The target is NrdH-redoxin from Nitriliruptoria.

Target sequence: MSDAITVYWRPGCGFCSGLLRGLERQELSFGRVNVWDDPDGAAFVRSVAGGNETVPTVRVGDVALVNPTAREVLRTVAEHAPDDLPDDLDPAELELSGPEKLRQRLFG

Starting nanobody, numbered sequentially along the chain: QVQLQESGGGLVQAGGSLRLSCAASGRGFSIATIAWFRQTPGKEREFVAAILPGSGLTLYADSVKGRLTISRGNAKNTVSLQMNVLKPDDTAVYYCAAILIRGGIAEFYWGQGTQVTVSS

Here is the predicted structure of the unmutated complex.
Amino acid sequence: MSDAITVYWRPGCGFCSGLLRGLERQELSFGRVNVWDDPDGAAFVRSVAGGNETVPTVRVGDVALVNPTAREVLRTVAEHAPDDLPDDLDPAELELSGPEKLRQRLFG
Amino acid sequence: QVQLQESGGGLVQAGGSLRLSCAASGRGFSIATIAWFRQTPGKEREFVAAILPGSGLTLYADSVKGRLTISRGNAKNTVSLQMNVLKPDDTAVYYCAAILIRGGIAEFYWGQGTQVTVSS
């Protein structure tokens, strides 16, 4: 469901801008929450980020990713919300970098 | 894998109180953030409150601050949500969730939900 994917962001956040552009380029459908305008969104982010208001944070169904790359988001969508995966996704966009693969292997 | 069971829901008049309980079994409860979400038909689950492991930091949605209190229960492996001064807008199915965080990934494990109905 398109409502299963939400990006929590703030103005002036370069990582947020990069992630949002990357996901838009792949035509992923997602909601956006500006944590400076939404205290409940900020509290949610803190609940999944160890108490910190870390952005960007992306919720995908029953998981949340803290400061992910667009590739990590897309792979998570493929795994946890496959009906929301864009139809024309380039398979190369699902390949994780070396550091991303290591993190995934060590932390599951 | 943590397993969760909510209890304590029911029908209450506006201004009344309820105490929800979330009992956990299995691995991971002690290192999990425990949170409450609520859901009305046709809407996504909405964050209500959370209590972090270790520090015990509590977090609340603005709509419930001052009325709801999340705490570790007296019984081991329980979390409670004390709900005071209830409003019709608080009517929802309330879900307990365990949030396990590893390497920047938070995984949610949900209970079955308990209905809270607040009549005017």

All structures and changes in binding described here were predicted by computation, not measured.

## Position 104: glycine to glutamine

Making the G104Q swap in the binder's CDR3 raised predicted binding. Gly104 had offered only a backbone hydrogen bond to the target's Val66, on a strand. Glutamine kept that bond, packed against Val66, and added hydrogen bonds to the Val66 backbone and to the target's Glu72. A long side chain with an amide tip probably made use of partners that glycine could not reach. This mutant became the reference, the design to beat.

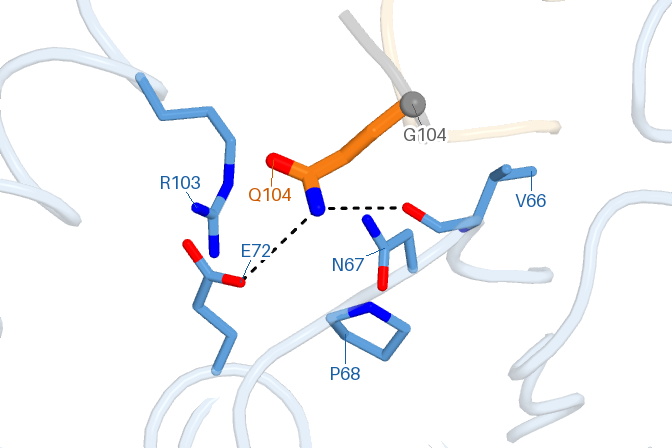
G104Q near the target's Val66 and Glu72, with the old residue in gray, the new one in orange and target residues in blue. Dashes in these pictures mark polar contacts in a single prediction; the text goes by what most predictions agree on, which may be fewer bonds.

## Position 52: leucine to histidine

The L52H mutant was predicted to perform far worse than the reference. Leu52, in CDR2, had rested on the target's Gly50, in a loop. With histidine, the binder could not be placed on the target with confidence, so there were no new contacts to inspect. A polar ring may have been a poor substitute for leucine's flexible hydrocarbon.

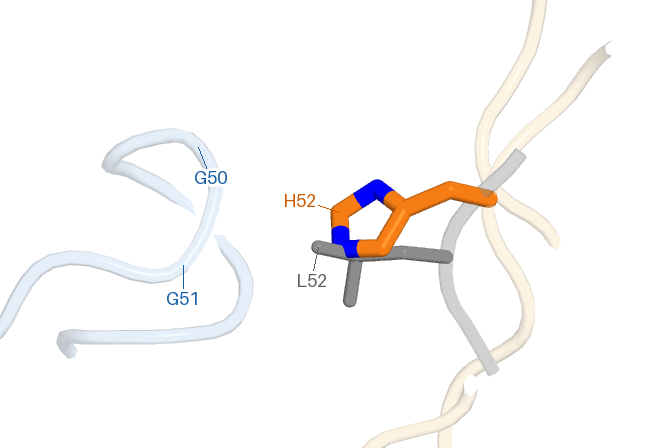
L52H beside the target's Gly50 and Gly51.

## Position 50: alanine to asparagine

Judged against the reference, the A50N mutant's modeled hold was much looser. Ala50, also in CDR2, had only grazed Ser47 on the target's helix. Asparagine can hydrogen-bond with serine in principle, but no reliable complex emerged, and the faint original contact did not explain so large a loss.

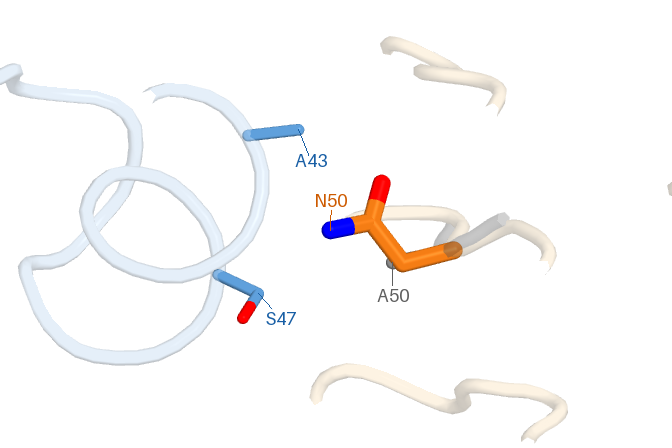
A50N with the target's Ala43 and Ser47.

## Position 108: phenylalanine to lysine

With F108K, the binder was expected to bind far less tightly. Phe108, in CDR3, had packed against the target's Phe44, Val48, Asp62 and Val63, and its backbone had hydrogen-bonded to that of Asp62. The lysine mutant had no dependable bound structure. Even with an aspartate nearby, putting a charge on this largely hydrophobic patch was probably costly.

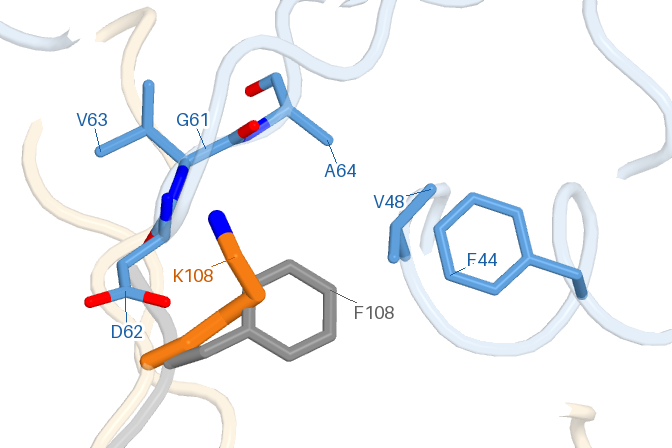
F108K, laid onto the reference's pose, with the target's Phe44, Val48, Asp62 and Val63.

## Position 59: leucine to histidine

When L59H was modeled, it appeared to impair binding severely. The binder's Leu59, in CDR2, had lain against Arg46 and Ser47 of the target's helix, and the mutant's placement was uncertain. Arginine has a hydrocarbon stem that leucine can pack on, and a rigid, polar ring may have fitted it less well.

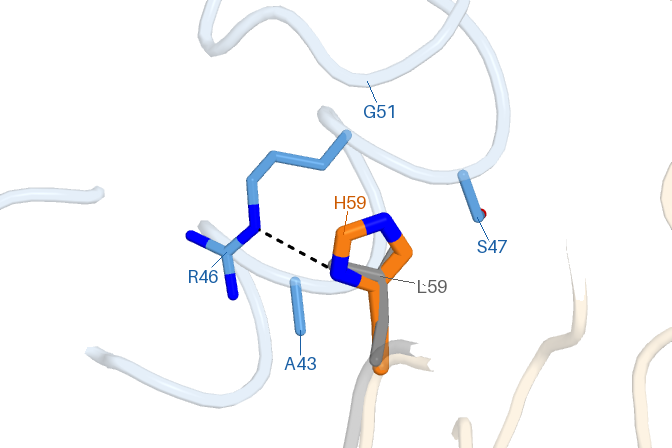
L59H near the target's Arg46 and Ser47.

## Position 99: isoleucine to valine

Making the I99V swap in CDR3 lowered predicted binding. Ile99 had packed on the target's Val48, whereas valine only brushed Val48 and Ser47. Both side chains are hydrophobic and branch near the backbone, so the likely cause was the reach lost with one carbon.

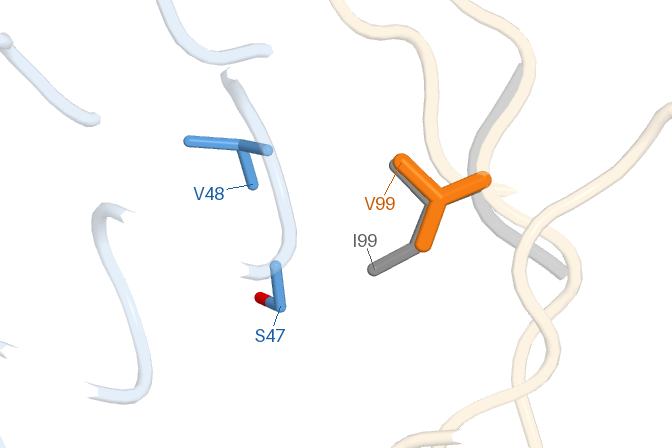
I99V facing the target's Ser47 and Val48.

## Position 59: leucine to methionine

The L59M mutant was predicted to perform about on par with the reference. Methionine packed on the target's Arg46 and Ser47, just as leucine had. A flexible, nonpolar side chain of similar size could apparently do the same job. With nothing clearly gained, Leu59 stayed.

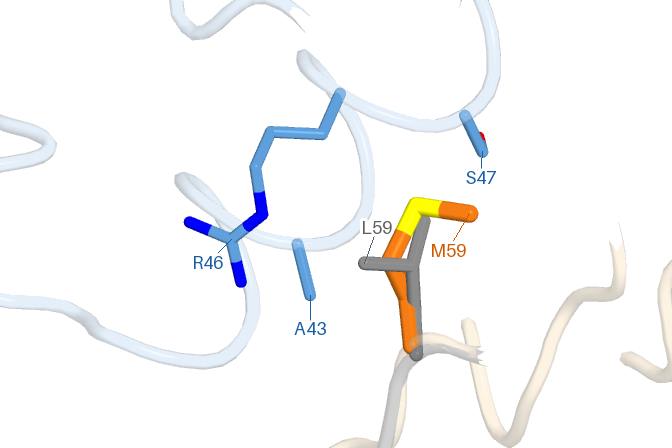
L59M with the target's Ala43, Arg46 and Ser47.

## Position 103: glycine to valine

Next to the reference, the G103V mutant had a far weaker computed grip. Gly103, in CDR3, had made only glancing contact with the target's Phe107, and valine left no trustworthy model of the complex. Glycine can adopt backbone angles that other residues resist, so its value may have lain in shaping the loop.

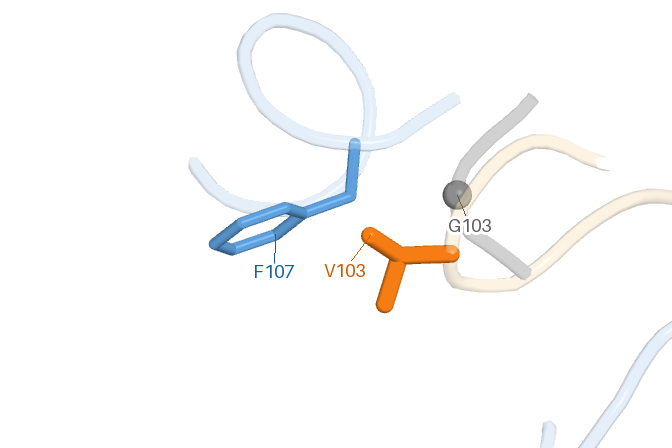
G103V near the target's Phe107.

## Position 52: leucine to phenylalanine

With L52F, the binder was expected to bind less tightly. Leucine had packed on the target's Gly50, while phenylalanine spread across Ser47, Gly50 and Gly51. That broader contact did not account for the decline. Since histidine had also lost out, a stiff ring may have been awkward here regardless of its polarity.

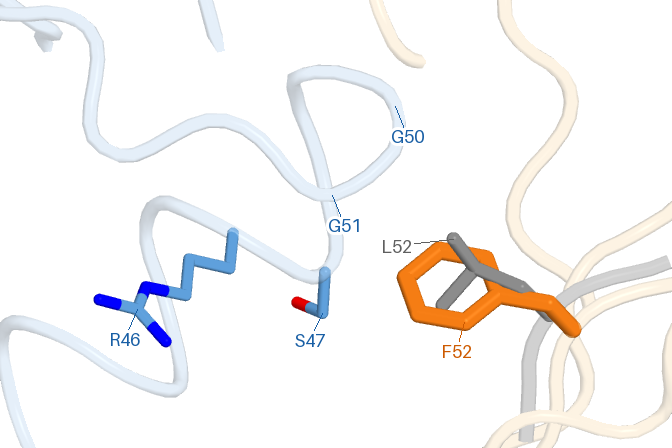
L52F with the target's Ser47, Gly50 and Gly51.

## Position 108: phenylalanine to isoleucine

Modeling F108I suggested that it enhanced binding. Isoleucine kept the packing on the target's Phe44 and Asp62, along with the backbone hydrogen bond to Asp62, but gave up Val48 and Val63. The contacts alone did not explain the gain. Perhaps a compact hydrophobic residue sat more comfortably between the target's helix and strand, preserving the nonpolar character that lysine had lacked. The swap joined G104Q in the reference.

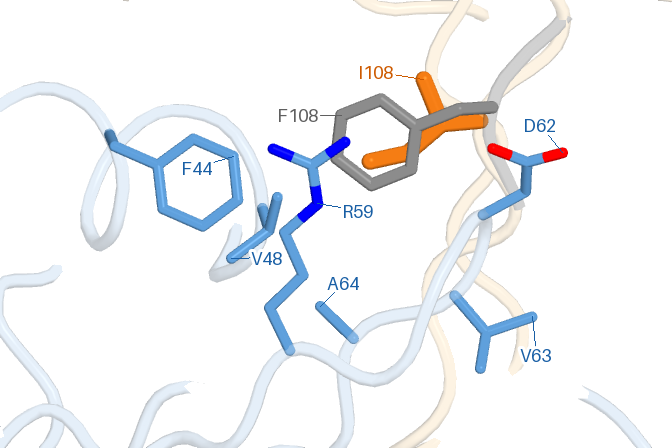
F108I among the target's Phe44, Val48, Asp62 and Val63.

## Position 59: leucine to threonine

Introducing L59T sent predicted binding sharply down. Threonine traded leucine's packing on the target's Arg46 and Ser47 for a hydrogen bond to Arg46, and the binder's Phe47 picked up contact with Ser47. These gains apparently could not replace the lost packing. Together with the histidine and methionine mutants, this pointed to a need for a fairly long nonpolar side chain.

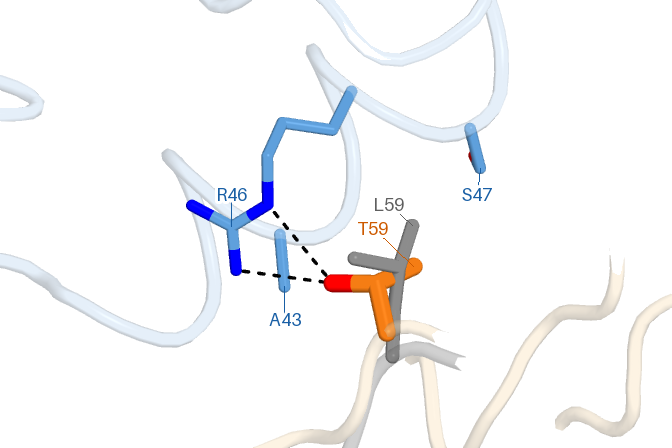
L59T beside the target's Arg46 and Ser47.

## Position 103: glycine to proline

The G103P mutant fared far worse than the reference in the prediction. In place of glycine's light touch on the target's Phe107, there was no credible bound arrangement at all. Proline restricts the backbone even more than valine does, which fitted the idea that CDR3 needed glycine's freedom here.

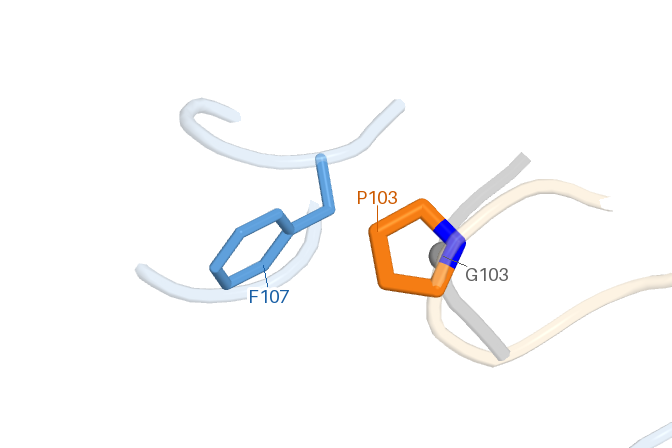
G103P near the target's Phe107.

## Position 101: isoleucine to leucine

Compared with the reference, the I101L mutant's modeled hold was firmer. This CDR3 residue shifted its packing from the target's Val48 to Ala49, in the loop just past the helix. Elsewhere, the binder's Gln104 gained packing on the target's Val66, while its Leu52 lost contact with the target's Gly50. Leucine has the same atoms as isoleucine but branches farther out, so the benefit probably came from shape. The swap was carried forward.

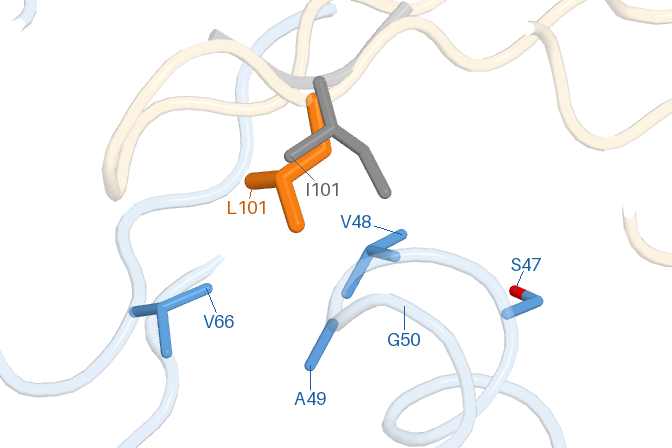
I101L with the target's Val48, Ala49 and Val66.

## Position 50: alanine to histidine

With A50H, the binder was expected to bind more tightly. Where alanine had scarcely reached the target's Ser47, histidine packed on both Arg46 and Ser47 and hydrogen-bonded to Ser47. Its ring probably supplied a mix of flat packing surface and hydrogen-bond geometry that asparagine, though also polar, could not.

The neighbors adjusted too. The binder's Leu52 met the target's Gly51, and its Leu59 exchanged Ser47 for Ala43. The binder's Asp62 lost its contacts with the target's Pro39 and Asp40, and its Glu46 came close to the like-charged Asp40. Despite those apparent costs, this mutant became the reference.

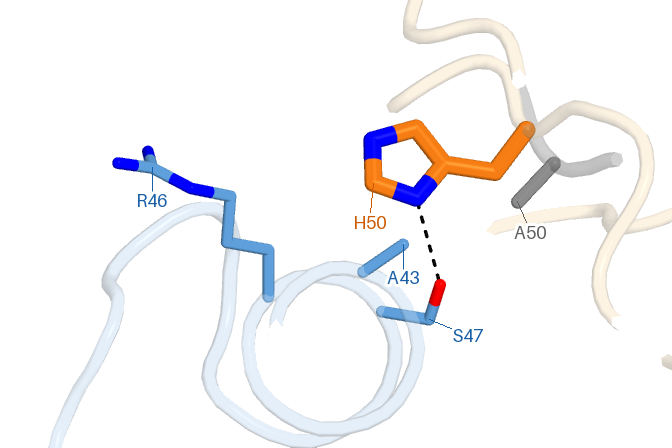
A50H against the target's Arg46 and Ser47.

## Position 50: histidine to proline

In the model, H50P appeared to weaken binding greatly. Proline only skimmed the target's Ser47, losing histidine's packing and hydrogen bond. The binder's Thr33 and Phe47 gained contact with Ser47, but its Leu52 left the target's Gly51, and its Asp62 approached the like-charged Asp40. Beyond removing useful contacts, proline may have strained the binder's backbone.

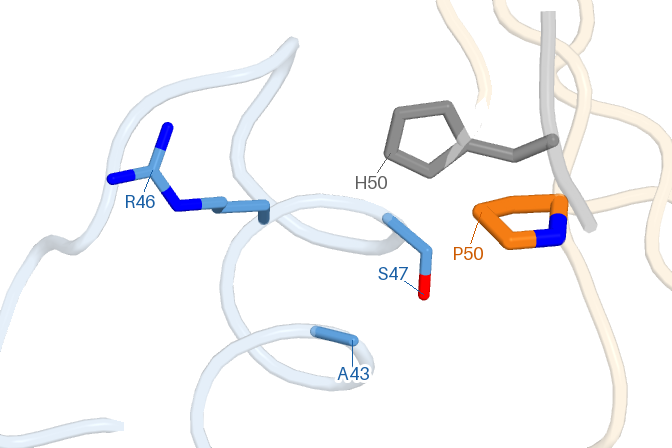
H50P with the target's Ala43, Arg46 and Ser47.

## Position 108: isoleucine to asparagine

Making the I108N swap cut predicted binding steeply. Ile108 had packed on the target's Phe44 and Asp62, and with asparagine the complex could not be modeled convincingly. Asparagine is near isoleucine in size but polar, so this result, like the one for lysine, suggested that the site needed a hydrophobic side chain.

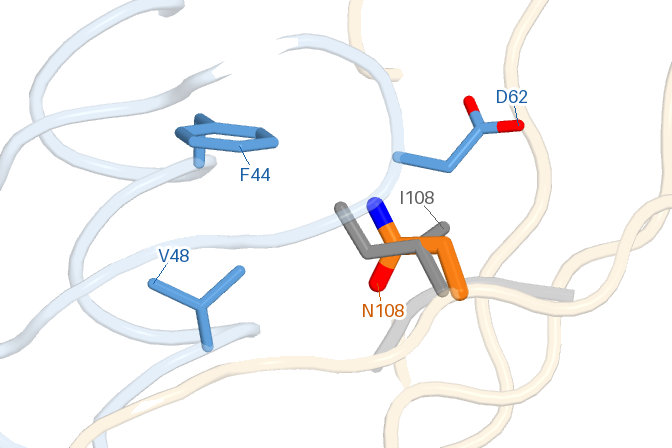
I108N, laid onto the reference's pose, with the target's Phe44, Val48 and Asp62.

## What the target wants from a binder

The best design combined G104Q, F108I, I101L and A50H. It was predicted to bind far better than the starting nanobody, with a confidently modeled interface.

Final sequence: QVQLQESGGGLVQAGGSLRLSCAASGRGFSIATIAWFRQTPGKEREFVAHILPGSGLTLYADSVKGRLTISRGNAKNTVSLQMNVLKPDDTAVYYCAAILLRGQIAEIYWGQGTQVTVSS

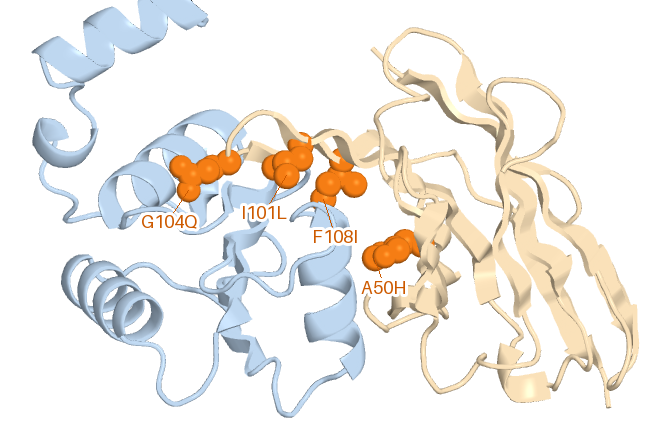
The whole final complex, with the target in pale blue, the binder in pale orange and the side chains that differ from the start as orange spheres.

The predictions favored nonpolar cover for the target's Phe44, Val48 and Ala49. On the binder, that meant isoleucine at 108, the full length of isoleucine at 99 and leucine at 101, with the untested framework Phe37 also resting on Phe44. Around the target's Arg46 and Ser47, they favored histidine at binder position 50, which both packed and hydrogen-bonded, and leucine or methionine at 59. Leucine was preferred at 52, beside the target's glycine-containing loop.

Along the target's strand and the loop leading into it, the binder's residues 104, 106 and 108 made backbone hydrogen bonds to Val66, Ala64 and Asp62, respectively. Glutamine was favored at 104, where its packing and extra hydrogen bond on Val66 persisted in the final model, although the bond to Glu72 did not.

The predictions argued against charged or polar side chains at binder position 108, rings at 52, histidine or threonine at 59, asparagine or proline at 50, shortening Ile99, and replacing Gly103 with valine or proline. Extra contacts alone were no guarantee of better predicted binding, which seemed to depend on each side chain's shape and polarity suiting its own patch of the target.